# Tuning a helical minibinder against the GTPase Der

The target was an EngA-type G domain of the GTPase Der from Nitratiruptor sp.

Target sequence: INVAILGRVNVGKSSLLNALLKEERSIVSDVAGTTIDTIDESTIYNDKVITFIDTAGIRRRGKIVGIEKYALNRTQKMLERADVALLVLDASEGITEQDERIAGYIDKYKLACIIVLNKWDIAKKSYEEAVKEVRDRFKFLSFAPIITLSAKTRKRVDRLYDLILKVYKNYS

Starting binder sequence: METAAERERRRDREDDLEYLRDLQSQYRKLTRLYRESGDPEARARILAQIDIAAFMIRMVERELARQ

Predicted structure:
Amino acid sequence: INVAILGRVNVGKSSLLNALLKEERSIVSDVAGTTIDTIDESTIYNDKVITFIDTAGIRRRGKIVGIEKYALNRTQKMLERADVALLVLDASEGITEQDERIAGYIDKYKLACIIVLNKWDIAKKSYEEAVKEVRDRFKFLSFAPIITLSAKTRKRVDRLYDLILKVYKNYS
Amino acid sequence: METAAERERRRDREDDLEYLRDLQSQYRKLTRLYRESGDPEARARILAQIDIAAFMIRMVERELARQ
């Protein structure tokens, strides 16, 4: 199962990836990219191989990427390979136009999608308010479940694996 | 007087209860839409969403039971 982690700068993509892999666990396989140094990392969960696409790119983007064109090309390459897309949003902030643009690419590729409200531990809005904002801004992703979690505190991070498998089963 | 750790657990439980109520509301909305739908493709999509909502309800219920 190929999983793409998508979101604007500083939503916590790298932190979520690290929490999902629990950095100290063995990585089952690495696949180096050809031109852009893409590396995938796989783990086994409930006898399924789950592969996170372009993990090196996810870890680097917070430092270098300020150009929209470069981020777009990487996003498209990830989406061409993905079975399930994680749209990561920062729940402590509002939804931005950049978040909407990224969501539009998920829709273009007709991917199974999970909307991840990260940083829920510091969010100052109710779940009802957060869901309303998401559903209003992302009407074309009305089928996508919304999960709240915190990569920092690890709240509900391990449950995301269960949700990935469930979504894959229902939309694959 | 409630400790800092006890306050955090109470808020966390309150957040999870809100989440559960919204998932249950979503589930009821989806079951209503399913009953009203006649198109087989639409029904299949709604059924998938119902199944996922039910799964998430069970997930949050298990988390609440651990507290």

All structures and binding outcomes described here came from computation, not from experiment.

## The contacts around target Arg156

Design 1 changed binder aspartate 16 to asparagine and alanine 48 to isoleucine. Asp16, on helix 1, had formed salt bridges with target Lys155 and Arg156, while Ala48, on helix 2, had rested against target Asn170 and Tyr171. The pair was predicted to improve binding and became the running best. Asn16 hydrogen bonded to the same two basic residues, and Ile48 kept alanine's partners. The larger side chain may have covered them more fully, although neither mutation was tested alone.

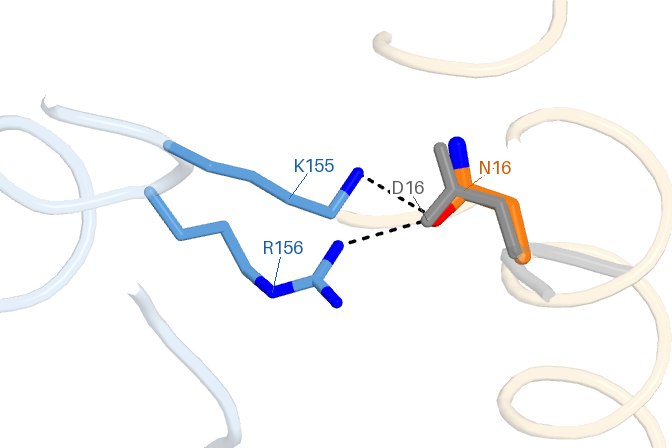
Binder aspartate 16 (gray) to asparagine (orange), beside target Lys155 and Arg156 (blue). Throughout, dashed lines are the polar contacts of just the one model drawn; some don't hold up in repeat predictions, and the text doesn't count them.

Design 2 changed binder tyrosine 19 to arginine and glutamine 26 to glutamate, both on helix 1. Tyr19 had lain against target Tyr127 and Arg156 and hydrogen bonded to the backbone of Ile146, whereas Gln26 had only grazed target Arg135. Predicted binding improved, and both mutations were carried forward. Glu26 formed a salt bridge with Arg135. Arg19 kept tyrosine's packing partners but lost the hydrogen bond and brought a positive charge near Arg156. The new charge pair may have outweighed those costs.

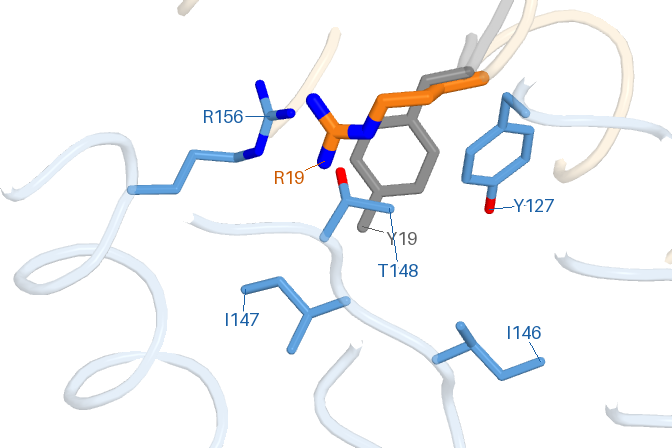
Binder tyrosine 19 to arginine, with target Tyr127, Ile146, Ile147, Thr148 and Arg156.

## The patches at target Lys166, Tyr127 and Lys155

Design 3 changed binder aspartate 51 to tryptophan and glutamate 63 to glutamine, both on helix 2. Asp51 had made a salt bridge with target Lys166 and a hydrogen bond to Asn170, and Glu63 had paired with target Arg156. These mutations were predicted to impair binding severely. The binder could no longer be placed reliably, perhaps because two salt bridges were removed as a bulky ring entered a polar site.

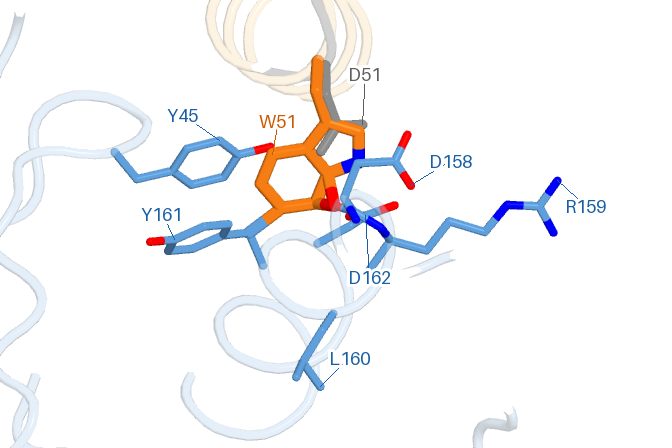
Binder aspartate 51 to tryptophan, with the earlier binder overlaid on the new pose near target Tyr45 and Asp158 through Asp162.

Design 4 changed binder arginine 11 to tryptophan and glutamate 18 to valine on helix 1. Arg11 had made no lasting contact. Glu18 had lain against target Tyr127 and Glu128 and hydrogen bonded to their backbone, despite sharing the charge of Glu128. A large impairment of binding was predicted. Trp11 found no steady partner, Val18 kept the packing without the hydrogen bonds, and binder Asp15 lost its hydrogen bond to target Trp120. These contacts did not clearly explain so large an effect.

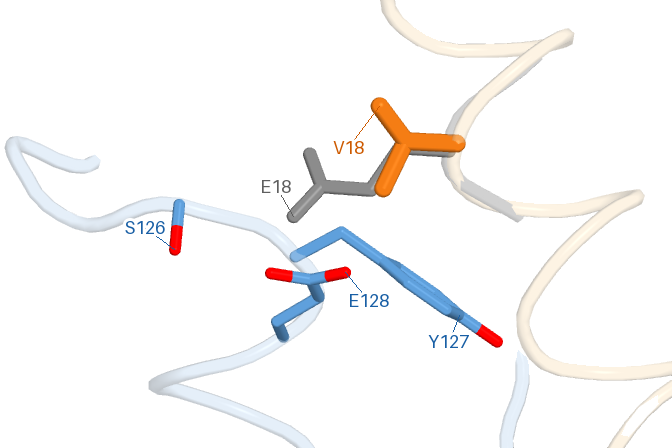
Binder glutamate 18 to valine, beside target Ser126, Tyr127 and Glu128.

Design 5 changed binder aspartate 12 to glutamine and isoleucine 48 to leucine. Asp12, on helix 1, had formed a salt bridge with target Lys155, and Ile48 had covered target Asn170 and Tyr171. The pair was predicted to impair binding greatly, and no dependable pose emerged. The missing charge, the altered branching at position 48, or both could have been responsible.

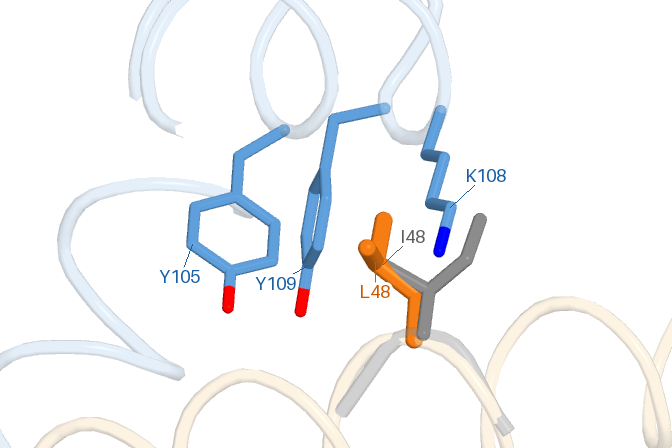
Binder isoleucine 48 to leucine, with the earlier binder overlaid on the new pose near target Tyr105, Lys108 and Tyr109.

## The target helix from Asp162 to Tyr171 and the surrounding loops

Design 6 changed binder isoleucine 48 to tyrosine and glutamine 49 to methionine. Ile48 had touched target Asn170 and Tyr171, and its neighbor Gln49 had leaned on target Phe143 in a loop. Binding was predicted to be impaired. Tyr48 kept both partners and also reached Phe143, which Met49 still touched. The added contacts did not account for the loss, though a rigid ring may have fitted this surface less comfortably than isoleucine.

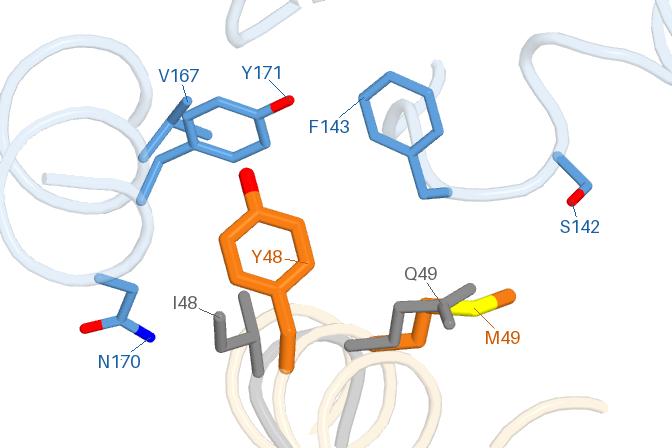
Binder isoleucine 48 to tyrosine and glutamine 49 to methionine, with target Ser142, Phe143, Val167, Asn170 and Tyr171.

Design 7 changed binder aspartate 12 to glutamine and phenylalanine 55 to tryptophan. Asp12 had paired with target Lys155, and Phe55, on helix 2, had sat against target Asp162, Leu163 and Lys166. The prediction was a severe impairment, with no trustworthy placement of the binder. Tryptophan may have been too large for the site, but glutamine at position 12, shared with design 5, was also a suspect.

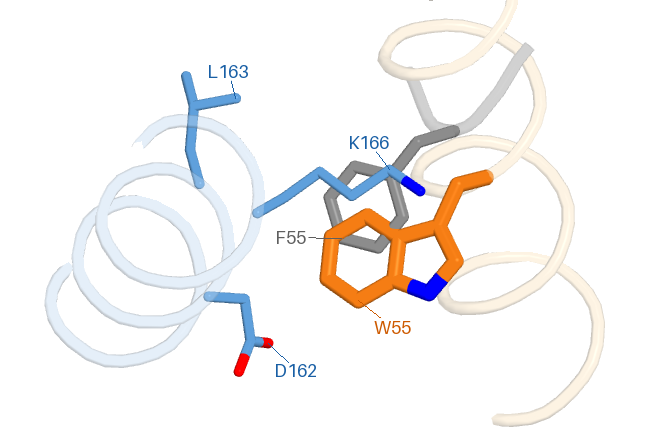
Binder phenylalanine 55 to tryptophan, with target Asp162, Leu163 and Lys166.

Design 8 changed binder aspartate 51 to alanine and isoleucine 52 to histidine. Asp51 had bonded to target Lys166 and Asn170, while Ile52 had nestled against target Pro145, Val167 and Asn170. Together they were predicted to impair binding sharply, and the pose became uncertain. Alanine offered no polar group, and histidine put one against a largely nonpolar patch, so either could have disrupted the fit.

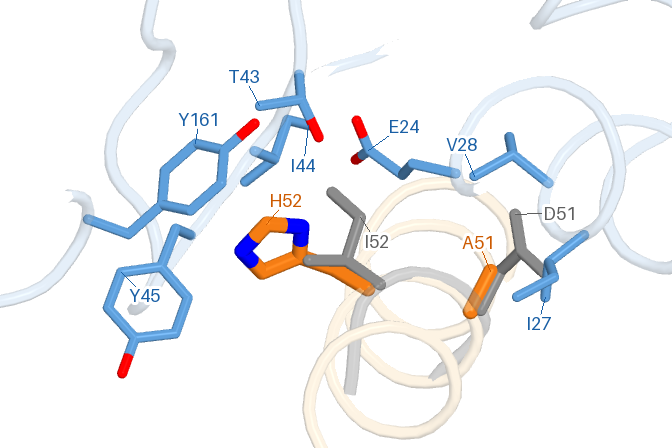
Binder aspartate 51 to alanine and isoleucine 52 to histidine, with the earlier binder overlaid on the new pose near target Glu24, Ile27, Ile44, Tyr45 and Tyr161.

Design 9 changed binder aspartate 12 to lysine and aspartate 51 to tryptophan. The two aspartates had formed salt bridges with target Lys155 and Lys166, respectively. Predicted binding was greatly impaired, and no reliable complex was obtained. Both charge pairs had been removed, and the new lysine may also have repelled Lys155.

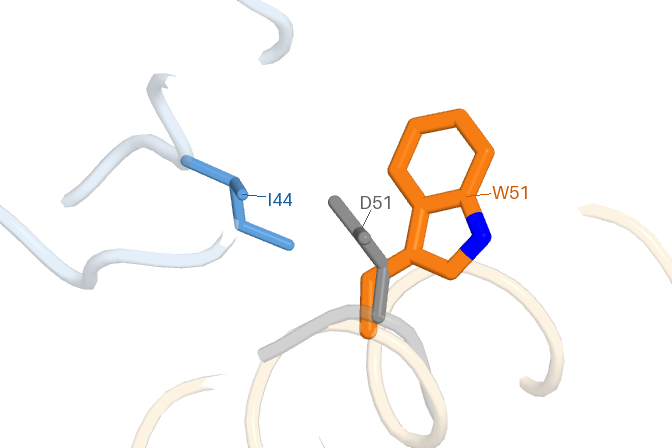
Binder aspartate 51 to tryptophan, with the earlier binder overlaid on the new pose near target Ile44.

## The surfaces near target Glu128, Arg159 and Lys166

Design 10, still built on design 2, changed binder glutamate 18 to methionine and aspartate 51 to glutamine. Glu18 had hydrogen bonded to the backbone of target Tyr127 and Glu128, and Asp51 had engaged target Lys166 and Asn170. The mutations were predicted to impair binding. Met18 only brushed Tyr127, Gln51 scarcely reached its two partners, and binder Asp15 lost a salt bridge with target Arg156. Losing polar contacts on both helices at once was a plausible cause.

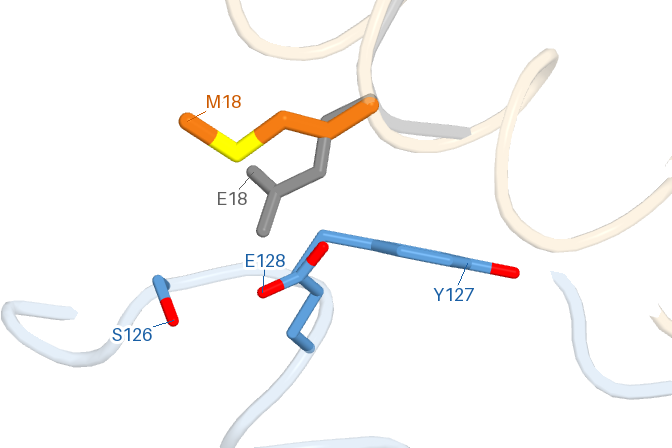
Binder glutamate 18 to methionine, beside target Ser126, Tyr127 and Glu128.

Design 11 changed binder aspartate 22 to valine and arginine 66 to glutamate. Asp22, on helix 1, had rested on target Tyr127, and Arg66, at the end of helix 2, had stood near the similarly charged target Arg159. This design was predicted to improve binding and became the running best. Val22 touched both Tyr127 and Glu128 of the target, and Glu66 formed a salt bridge with Arg159. Either could have helped: valine replaced an acid near another acid with nonpolar surface, and glutamate turned a likely repulsion into an attraction.

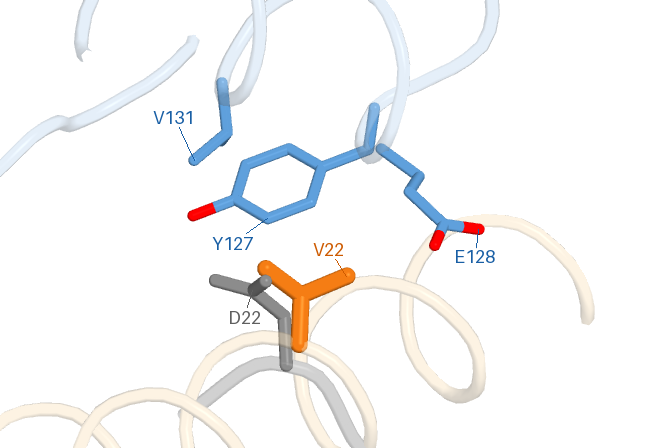
Binder aspartate 22 to valine, with target Tyr127, Glu128 and Val131.

Design 12 changed binder glutamate 18 to serine and methionine 59 to glutamine. Glu18 had hydrogen bonded to target Ser126 and the backbone of Tyr127 and Glu128, while Met59, on helix 2, had lain along target Arg159. Predicted binding was essentially unchanged, so the running best stood. Ser18 made only glancing contact, Gln59 still lay along Arg159, and binder Glu63 gained a salt bridge with that arginine. This gain, with less repulsion from Glu128, may have offset the lost hydrogen bonds.

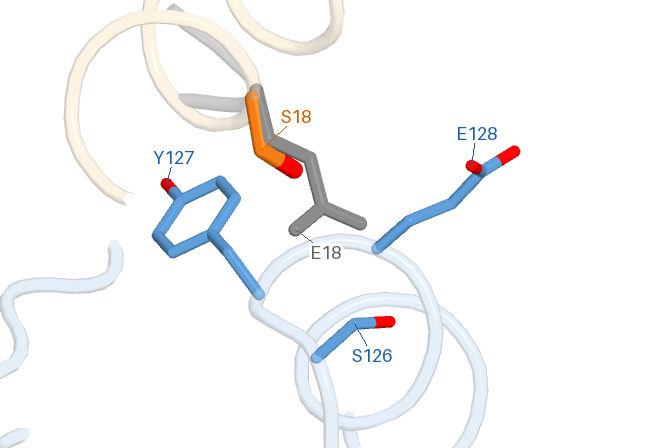
Binder glutamate 18 to serine, beside target Ser126, Tyr127 and Glu128.

Design 13 changed binder aspartate 51 to serine and arginine 62 to alanine on helix 2. Asp51 had bonded to target Lys166 and Asn170, and Arg62 had held its positive charge near target Arg159. The pair had little predicted effect and was not kept. Ser51 hydrogen bonded to both of aspartate's partners, while Ala62 hardly reached Arg159. A short polar residue therefore seemed adequate at position 51, although relief of repulsion at position 62 could have hidden a cost.

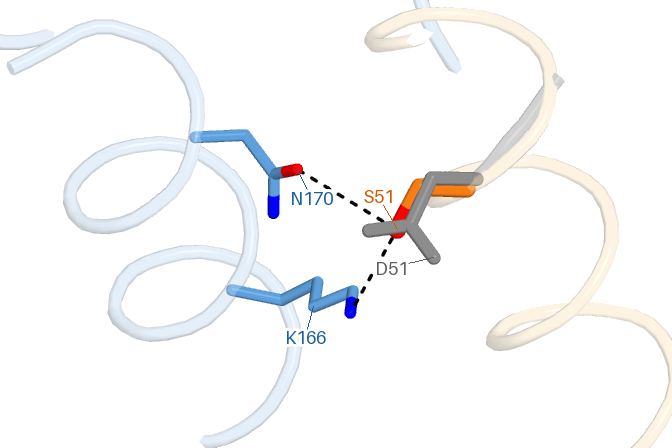
Binder aspartate 51 to serine, with target Lys166 and Asn170.

## The target loops bearing Lys155, Phe143 and Pro145

Design 14 changed binder aspartate 12 to asparagine and glutamine 49 to leucine. Asp12 had paired with target Lys155, and Gln49 had touched target Phe143. Binding was predicted to stay about the same, and neither mutation was retained. Asn12 hydrogen bonded to Lys155, and Leu49 met Phe143, now joined by binder Lys29. The charge at position 12 thus appeared dispensable here. If glutamine had contributed to the losses in designs 5 and 7, its extra length was a likelier reason than its neutrality.

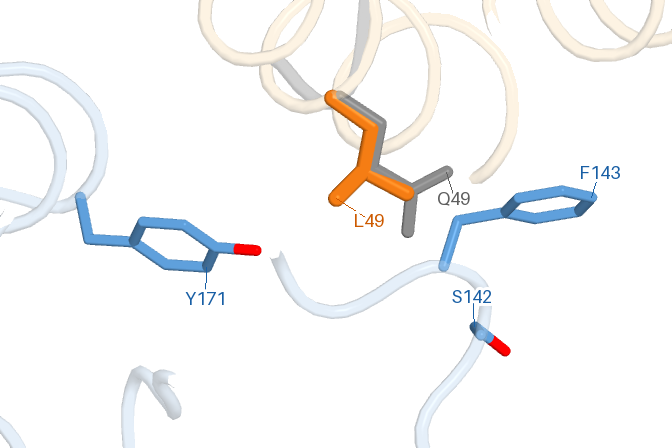
Binder glutamine 49 to leucine, with target Ser142, Phe143 and Tyr171.

Design 15 changed binder aspartate 12 to tryptophan and glutamate 26 to glutamine. Asp12 had held its salt bridge with target Lys155, whereas Glu26 by this stage only skimmed target Val131 and Arg135. The combination was predicted to impair binding. Trp12 spread over target Trp120, Asp121, Lys155 and Arg156, Gln26 grazed Arg135, and binder Ile52 lost contact with target Val167 and Asn170. The ring's broad contact apparently did not repay the lost salt bridge and the looser packing on helix 2.

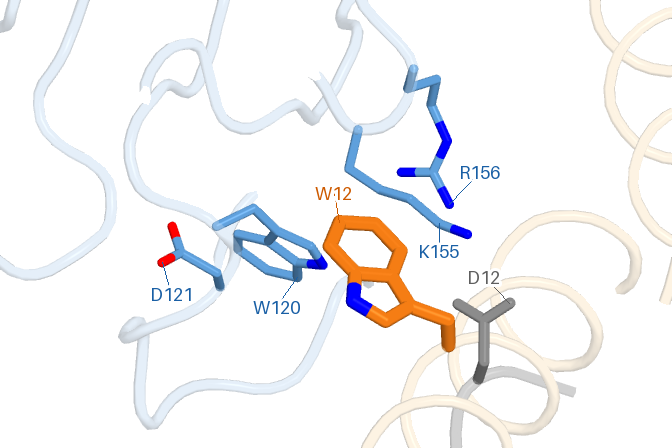
Binder aspartate 12 to tryptophan, with target Trp120, Asp121, Lys155 and Arg156.

Design 16 changed binder glutamate 18 to alanine and methionine 56 to glutamine. Glu18 had hydrogen bonded to the target segment from Ser126 to Glu128, and Met56, on helix 2, had pressed against target Pro145 and Leu163. No appreciable change in binding was predicted, and the running best remained. Ala18 made little contact, while Gln56 kept Leu163 and hydrogen bonded to the backbone of target Ile146. Binder Arg11 gained backbone hydrogen bonds to target Asp121 and Ala123, and binder Arg62 paired with target Asp162, so gains and losses may have balanced.

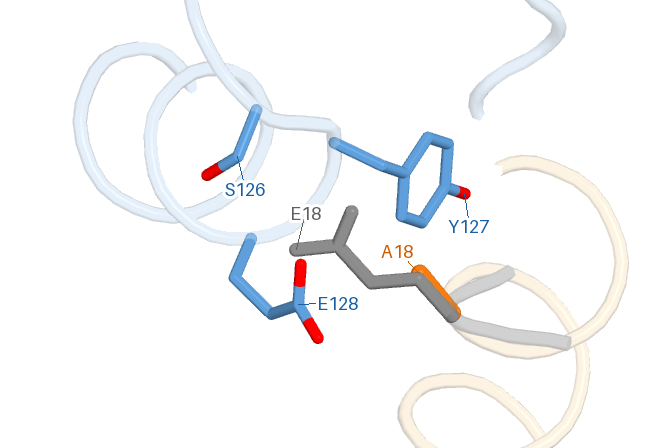
Binder glutamate 18 to alanine, beside target Ser126, Tyr127 and Glu128.

## The interface as a whole

Design 11 was the best overall and was predicted to bind far better than the starting binder, with a confidently modelled interface. Its accumulated mutations gave it Asn16, Arg19, Val22, Glu26, Ile48 and Glu66.

Final binder sequence: METAAERERRRDREDNLERLRVLQSEYRKLTRLYRESGDPEARARILIQIDIAAFMIRMVERELAEQ

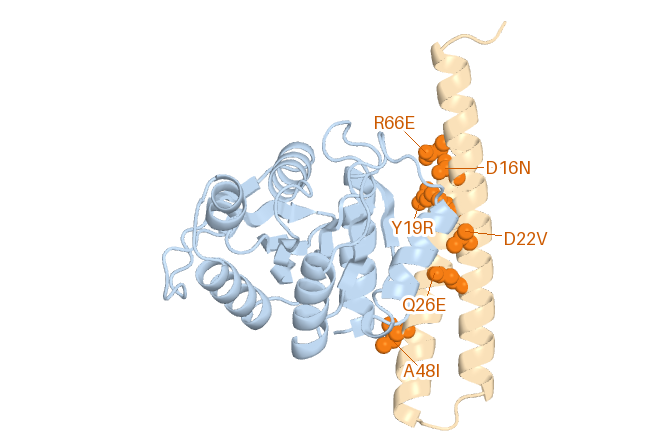
The final complex, with the target in pale blue, the binder in pale orange and side chains that differ from the start as orange spheres.

On binder helix 2, the predictions favored a nonpolar face of Ile48, Ile52, Phe55 and Met56 against target Pro145 and the helix from Asp162 to Tyr171, although glutamine was tolerated at position 56. Beside this face, they favored a short hydrogen-bonding residue at position 51, aspartate or serine, for target Lys166 and Asn170. On helix 1, the favored design laid Arg19 and Val22 against target Tyr127, while position 18 accepted serine or alanine in place of glutamate.

The target's basic Lys155, Arg156 and Arg159 were best met largely by acids and amides: aspartate or asparagine at binder position 12, along with Asp15, Asn16, Glu63 and Glu66. The predictions disfavored designs with larger aromatic rings at binder positions 11, 12, 48, 51 or 55, longer side chains at 12 or 51, or histidine at 52. Because every mutation was made with a partner, these preferences remained inferences, best supported at positions 12 and 51, where several variants pointed to short, polar side chains.